Designing a nanobody against a helical face of a chemotaxis protein

A surface built from helices poses a chemical problem: its backbone is largely hydrogen-bonded to itself, so a binder must work mostly with side chains. At this site on a methyl-accepting chemotaxis protein from Glycomyces, those side chains mixed alanines and other nonpolar groups with amides, serines and glutamates, which are costly to take out of water without a polar partner.

Target sequence: MASIDEVIASISANLDSVNELQGQIEASKAQVEEVLGQVQSLGIEAAANTLSVSKEQLEESSAMAAALVSKLEESRNSAETAKQA

Starting nanobody (VHH) sequence: QVQLVESGGGMVQPGGSLRLSCAASGFTSSDYYDSWVRRAPGKGPEWVSYILGRGSSTLYADSVKGRFTISRDNAKNTLYLQMNSLKPEDTALYYCARTPRKNILQRYWGQGTQVTVSS

In silico complex, binder last:
């Protein structure tokens, strides 16, 4: 059976992983922004509109990662409380 | 020199409404997620809502969806939480928080404002 310390460490590792993933989402958003600029300068309006939607969806995904960090911190706090019990 | 200052808390009856404000100062960009987090008596922190600094994306905890609305006035650099249909279980110390987009494990916190829902 895993110890409470092992549970807390596992949640902490997940927090680091979510932070890294959010960085990858931001990198994807930067790539979309770069291509969007190229498509706009070429006047390809349909592609520009679709890329703008993709950028907004990546911004939302990045915000969801921040909320996930908050949920994982709630879980870690609960585990820490059990250690004190 | 960054600072977050909450206000607007108080005592209200069940079914009532309150609007919380959070004034931000000293921040040099809008590259943050802003959020409200609450801490009920004897409990740990519970996130309530997030808003992207430009204001277009919002997320809510299930316990407050449809009752609470997060918003931001960028000209005033102020975050709001409109709380409607308040319940006794909404009683808590409410904090605003600002999370850098580059490191979502880091947060800047205010000192909190107390909301008490009691008949």
């Amino acid at each position: 059976m895993a110890s409470i310390d092992e549970v807390i460490a596992s949640i902490s590792a997940n927090l680091d992983s979510v932070n890294e993933l959010q960085g990858q989402i931001e990198a994807s958003k930067a790539q979309v922004e770069e291509v969007l600029g190229q498509v706009q300068s070429l006047g390809i309006e349909a592609a520009a509109n679709t890329l703008s939607v993709s950028k907004e969806q990546l911004e939302e995904s990045s915000a969801m990662a921040a909320a996930l960090v908050s949920k994982l911190e709630e879980s870690r706090n609960s585990a820490e409380t059990a250690k004190q019990a | 020199q960054v600072q977050l200052v909450e206000s607007g808390g108080g005592m209200v009856q069940p079914g009532g409404s309150l609007r919380l404000s959070c004034a931000a100062s000293g921040f040099t960009s809008s590259d943050y997620y802003d959020s409200w987090v609450r801490r009920a008596p004897g409990k740990g922190p519970e996130w309530v809502s997030y808003i992207l600094g430009r204001g277009s994306s919002t997320l809510y905890a299930d316990s407050v969806k449809g009752r609470f609305t997060i918003s931001r006035d960028n000209a005033k650099n102020t975050l709001y939480l409109q709380m409607n249909s308040l319940k006794p279980e909404d009683t808590a110390l409410y904090y605003c928080a600002r999370t850098p987009r580059k490191n979502i494990l880091q947060r800047y916190w205010g000192q909190g404002t107390q909301v008490t829902v009691s008949s």

All structures and binding outcomes described here were computed, not measured. Residues are numbered sequentially along each chain, not by an antibody scheme. Each design was made from the running best, initially the starting nanobody, and compared with it.

1. R54M/S57L changed the binder's CDR2 loop, where Arg54 formed a salt bridge with target Glu59 and Ser57 grazed target Glu60. The pair was predicted to leave complex formation about the same and was not kept. Met54 found no lasting partner, while Leu57 lay against target Glu60 and Ala63. New packing may have offset the lost salt bridge, but neither mutation was tested alone.

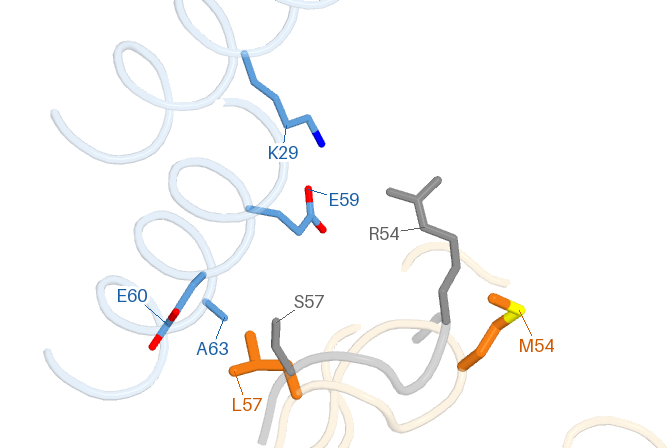
R54M/S57L, with old side chains in gray, new ones in orange, and target Lys29, Glu59, Glu60 and Ala63 in blue. Here and below, any dashes link polar atoms that lie close in one sampled model; the text goes by what most predictions agree on, which may be fewer bonds.

2. N103T replaced a CDR3 asparagine that hydrogen-bonded to target Asn19. In the prediction, it seemed to hurt binding. No reliable bound arrangement emerged, so the new contacts were unknown. Threonine's shorter, branched side chain may have been unable to reach the same partner.

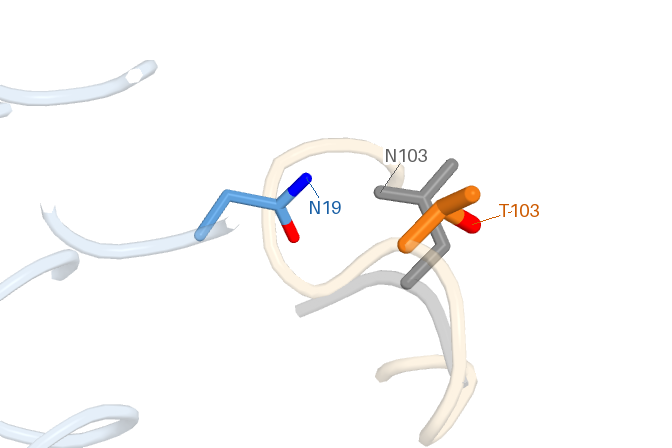
N103T beside target Asn19.

3. I104V shortened a CDR3 residue that lay between the target helices, against Val18, Asn19, Gln22, Ala65, Ala66 and Val69, with its backbone hydrogen-bonded to Asn19. With I104V in the sequence, affinity was expected to be lower. The binder could not be placed with confidence, but losing even one carbon plausibly loosened the fit.

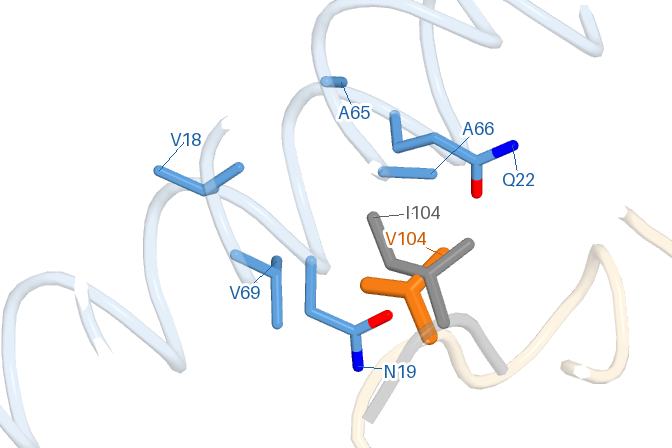
I104V among target Val18, Asn19, Gln22, Ala65, Ala66 and Val69.

4. R107M removed the charge from a CDR3 position that hydrogen-bonded to target Ser70 and formed a salt bridge with target Glu73. By the prediction, it likely disfavored complex formation. The geometry was uncertain, although methionine's inability to pair with a carboxylate offered a reasonable explanation.

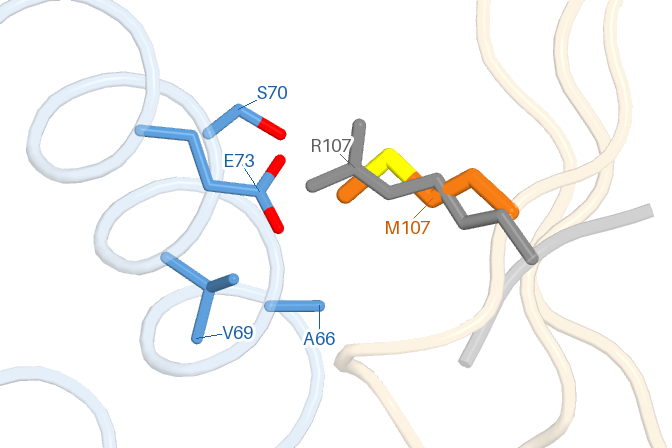
R107M near target Ala66, Val69, Ser70 and Glu73.

5. I104P put proline in place of the isoleucine that bridged the helices and bonded through its backbone to target Asn19. It appeared to hurt modelled binding, and no dependable complex was obtained. Proline lacks an amide hydrogen and restricts the backbone, either of which could have unsettled CDR3.

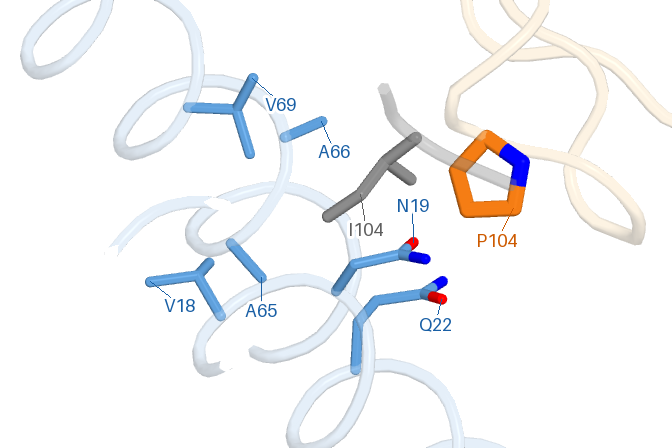
I104P laid onto the earlier design's pose, with target Asn19, Gln22, Ala66 and Val69.

6. Y33T replaced a CDR1 tyrosine that hydrogen-bonded to target Gln22 and Ser62 and covered Ser62, Ala63 and Ala66. Once it was in place, predicted affinity was lower. The binder's position was unresolved, but threonine was probably too short to span both helices as tyrosine had.

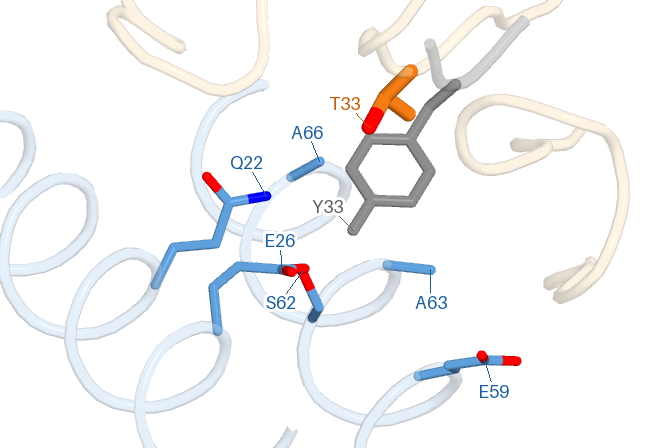
Y33T with target Gln22, Ser62, Ala63 and Ala66.

7. Y50L/R107K altered CDR2 and CDR3 together. Tyr50 had rested on target Ala66, Ala67 and Ser70, hydrogen-bonding to Ser70 and the Ala66 backbone, while Arg107 engaged target Ser70 and Glu73. The pair was predicted to favor complex formation strongly and became the running best. Leu50 touched Ala66, and Lys107 kept the Glu73 salt bridge. Binder Tyr33 traded its bond to target Gln22 for one to the Ala63 backbone and stopped packing against Ser62. In the framework, Pro45 reached target Asn77 and Trp47 left target Lys71. Leucine may have suited the alanine surface better than a bulky phenol, but the gain could not be assigned to either mutation.

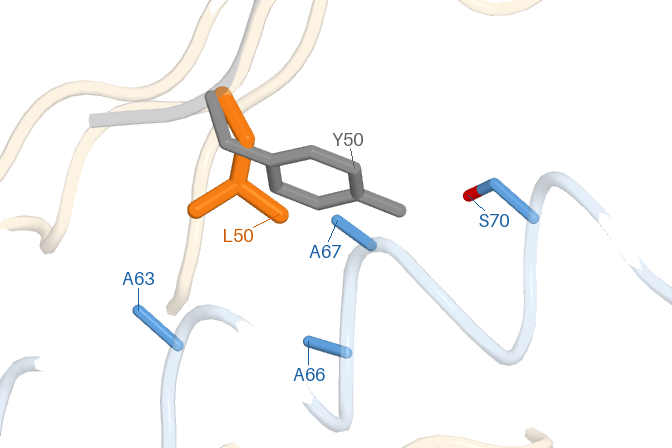
Y50L with target Ala63, Ala66, Ala67 and Ser70.

8. Y33H/L59D changed Tyr33, then contacting target Ser62, Ala63 and Ala66, and CDR2 Leu59, which leaned on target Ala63 and Met64. The combination seemed to hurt predicted binding badly and gave no trustworthy structure. A smaller ring, a carboxylate facing nonpolar residues on an acidic target, or both could have been responsible.

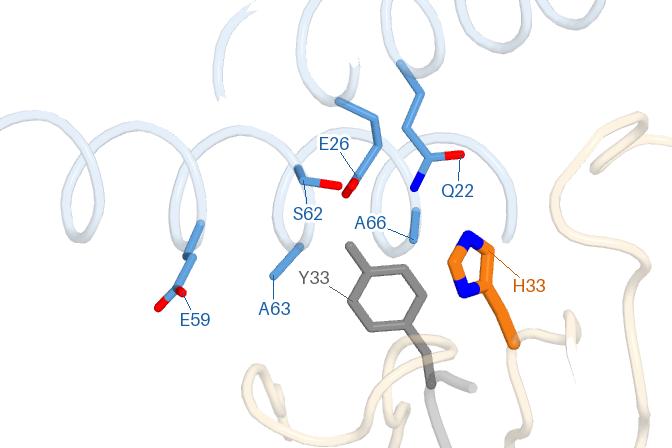
Y33H with target Gln22, Ser62, Ala63 and Ala66.

9. I104A cut back the side chain lying against target Asn19, Gln22, Ala65, Ala66 and Val69. With alanine there, computed affinity was far lower. Ala104 kept the backbone bond to Asn19 but packed only against Val69. Binder Tyr33 lost its hold on target Ser62 and Ala63, although binder Ser56 gained a hydrogen bond to target Glu59. The surviving backbone bond suggested that isoleucine's value lay largely in its nonpolar bulk.

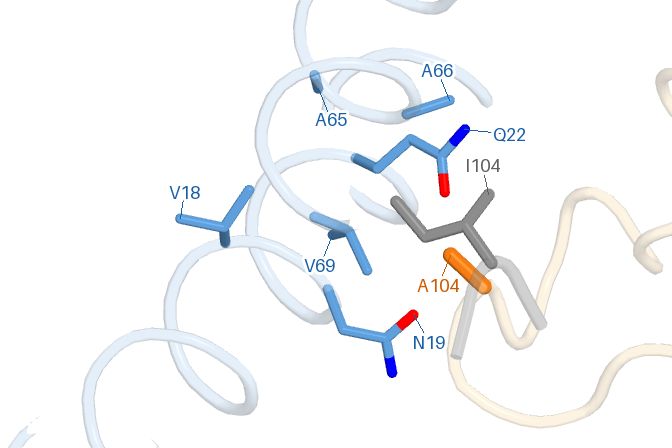
I104A among target Asn19, Gln22, Ala65, Ala66 and Val69.

10. I104P, now on the Y50L/R107K background, again replaced the isoleucine seated between target Asn19 and Val69. It was predicted to disfavor complex formation strongly. No binding mode could be assigned with confidence, so poor filling and a constrained backbone remained only plausible causes.

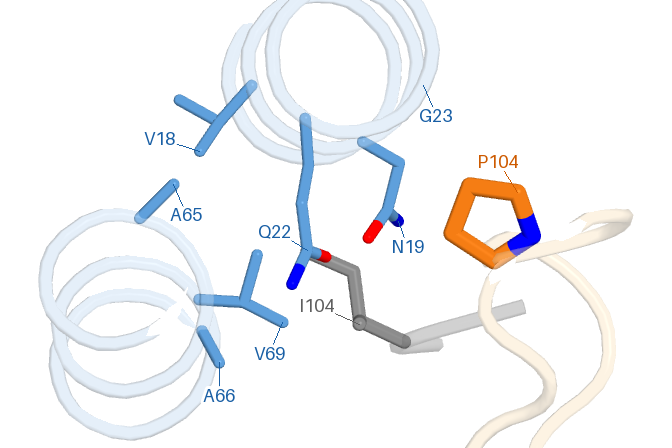
I104P with target Asn19, Gln22, Gly23, Ala66 and Val69.

11. Y33L/R101E replaced the tyrosine over target Ser62, Ala63 and Ala66, along with a CDR3 arginine that formed a salt bridge with target Glu26 while lying near the like charge of Lys29. The pair appeared to hurt modelled binding. Leu33 retained only Ala66. Glu101 kept a backbone bond to target Gln22 but put negative charge beside Glu26. Lost tyrosine contacts, repulsion or both apparently outweighed new hydrogen bonds from binder Ser56 and Asn103 to target Glu59 and Asn19, respectively.

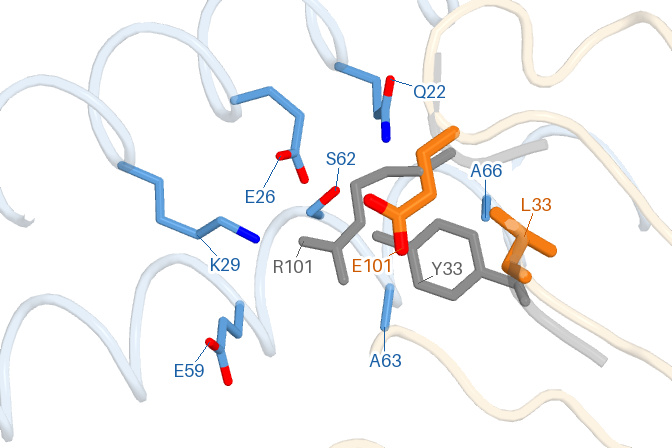
Y33L/R101E with target Gln22, Glu26, Lys29, Ser62, Ala63 and Ala66.

12. I104V, on the same background, trimmed the isoleucine touching target Asn19, Gln22, Ala65, Ala66 and Val69. With valine in the sequence, affinity was expected to be lower. Val104 preserved the backbone bond and most of the packing but no longer reached Ala65, suggesting that the full length of isoleucine mattered.

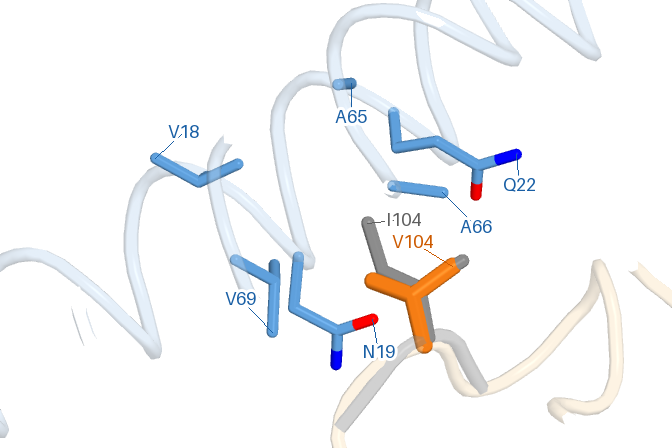
I104V with target Asn19, Gln22, Ala65, Ala66 and Val69.

13. L52T changed a CDR2 leucine that only brushed target Glu59. By the prediction, it likely favored complex formation, and it joined Y50L/R107K in the running best. Thr52 itself just skimmed target Glu59 and Ala63. However, binder Tyr33 regained its bond to target Gln22 in place of the one to the Ala63 backbone, and binder Asn103 bonded again to target Asn19. The benefit may have been indirect, with a smaller, more polar residue letting the loops settle.

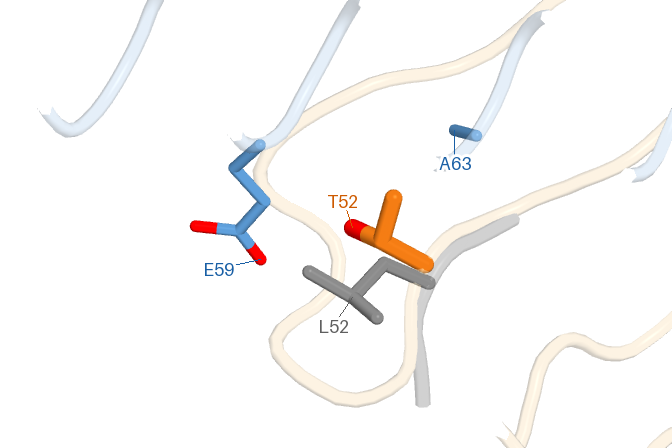
L52T beside target Glu59 and Ala63.

14. Y33S removed the ring that covered target Ala63 and Ala66 from a residue hydrogen-bonded to target Gln22 and Ser62. It seemed to hurt predicted binding severely. Ser33 made no persistent contact, although binder Leu50 now touched Ala63. A hydroxyl was apparently of little use without the ring to position it and supply packing.

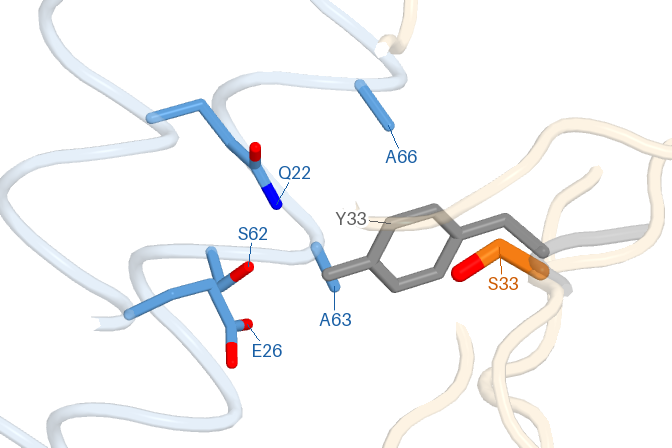
Y33S with target Gln22, Ser62, Ala63 and Ala66.

15. S57V replaced the CDR2 serine that grazed target Glu60. Once it was in the sequence, predicted affinity was higher, and it was carried into the running best. Val57 nestled against target Glu59, Glu60 and Ala63, probably exploiting the alanine methyl and the glutamates' nonpolar stems. Leucine had also added packing here in design 1, where R54M may have masked a benefit.

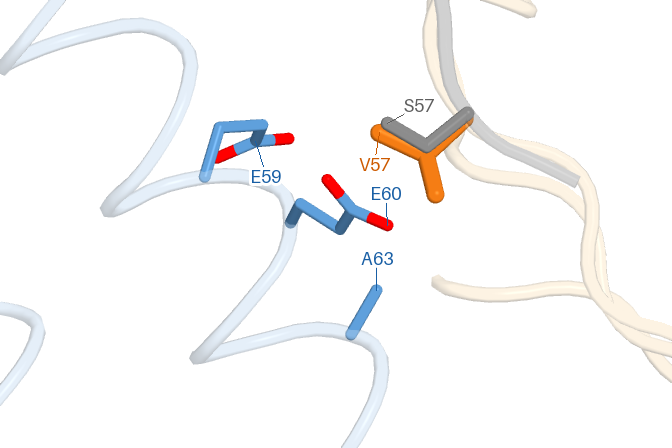
S57V with target Glu59, Glu60 and Ala63.

16. L105Y enlarged a CDR3 leucine resting on target Leu15, Asn19 and Val69. It was predicted to disfavor complex formation strongly. Tyr105 kept those contacts and added hydrogen bonds to target Asp16 and the backbone of Leu15 and Asp16. Yet binder Asn103 lost its bond to Asn19, and binder Ile104 lost touch with target Ala65. The larger ring may have displaced its neighbors, costing more than the new bonds returned.

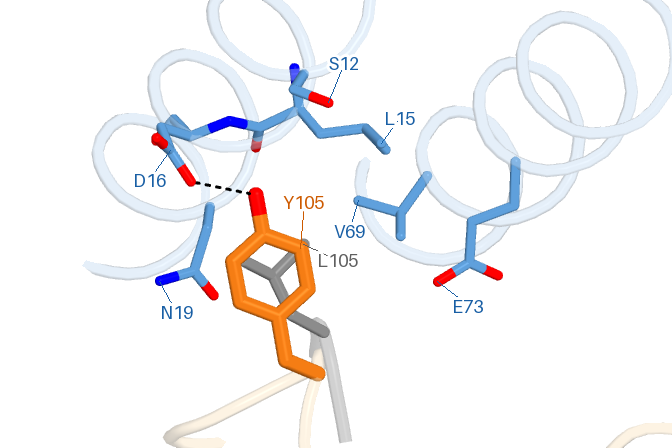
L105Y with target Leu15, Asp16, Asn19 and Val69.

17. I104P, now alongside L52T and S57V, replaced an isoleucine that still bridged the helices and bonded to target Asn19. Modelled binding appeared to suffer greatly. Pro104 touched only target Gln22, and the backbone bond was gone. Binder Tyr33, Leu50 and Asn103 also lost contacts with target Gln22, Ala67 and Asn19, respectively, suggesting a disturbance that spread beyond CDR3.

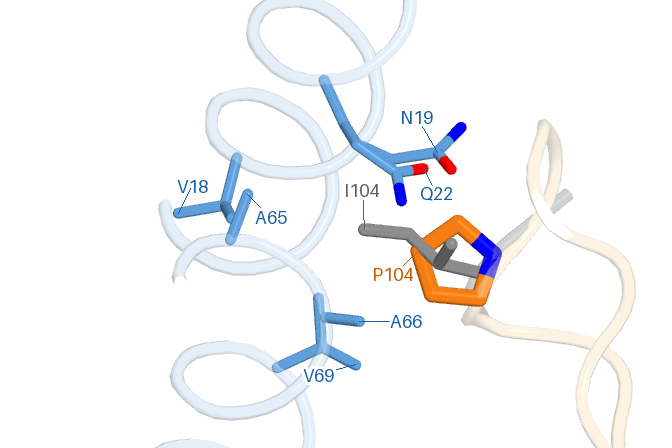
I104P among target Val18, Asn19, Gln22, Ala65, Ala66 and Val69.

18. I104Q/L105H put polar residues at the adjacent CDR3 positions that together covered target Leu15, Asn19, Gln22, Ala65, Ala66 and Val69. With both present, computed affinity was far lower. Gln104 packed against and hydrogen-bonded to Gln22 alone, while His105 merely brushed target Asp16 and Asn19. Binder Asn103 lost its Asn19 bond, although binder Arg54 gained a salt bridge with target Glu59. Lost nonpolar packing was the likely cause, with each mutation's share unknown.

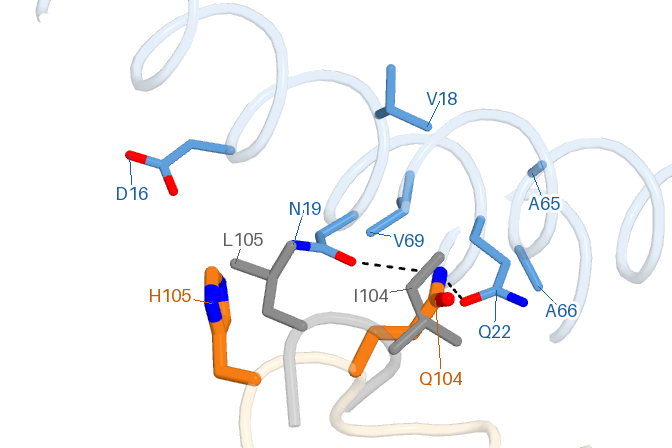
I104Q/L105H with target Asp16, Asn19, Gln22, Ala65, Ala66 and Val69.

The best design overall was design 15, carrying Y50L/L52T/S57V/R107K. It was predicted to bind far better than the starting nanobody, and its interface was modelled with confidence.

Final sequence: QVQLVESGGGMVQPGGSLRLSCAASGFTSSDYYDSWVRRAPGKGPEWVSLITGRGSVTLYADSVKGRFTISRDNAKNTLYLQMNSLKPEDTALYYCARTPRKNILQKYWGQGTQVTVSS

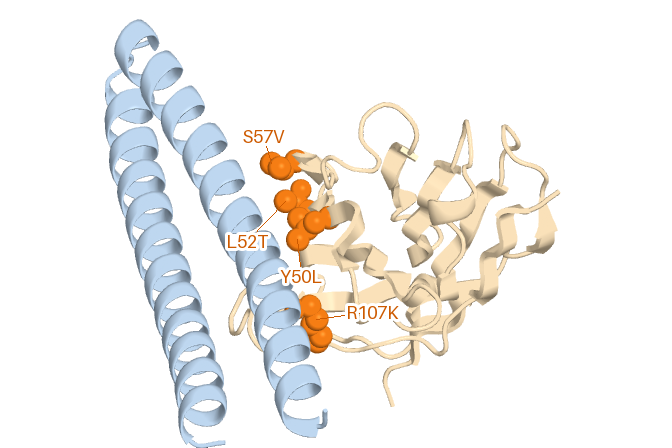
The final complex, with the target in pale blue, the binder in pale orange and the side chains of Y50L/L52T/S57V/R107K as orange spheres.

The predictions favored a binder with a closely fitted aliphatic center: Ile104 between the helices and Leu105 against target Leu15 and Val69. Beside these, they favored binder Tyr33, with its ring over target Ala63 and Ala66 and hydrogen bonds to Gln22 and Ser62, and binder Asn103, with an amide for target Asn19. A positive side chain at binder position 107 suited target Glu73. In CDR2, modest side chains fared well: threonine at 52, valine at 57 and leucine at 50, the last introduced only together with Lys107. Binder Arg101 opposite target Glu26 and binder Leu59 against target Met64 seemed worth keeping, although neither was changed alone. Framework Pro45 and Trp47 also made contact but were never varied.

The predictions argued against shortening Ile104 or replacing it with proline, shrinking Tyr33, putting tyrosine at 105 or threonine at 103, and removing the charge at 107. Paired mutations also cautioned against polar residues at 104 and 105 and acidic ones at 59 and 101. On this surface, a good fit appeared to count for more than additional hydrogen bonds.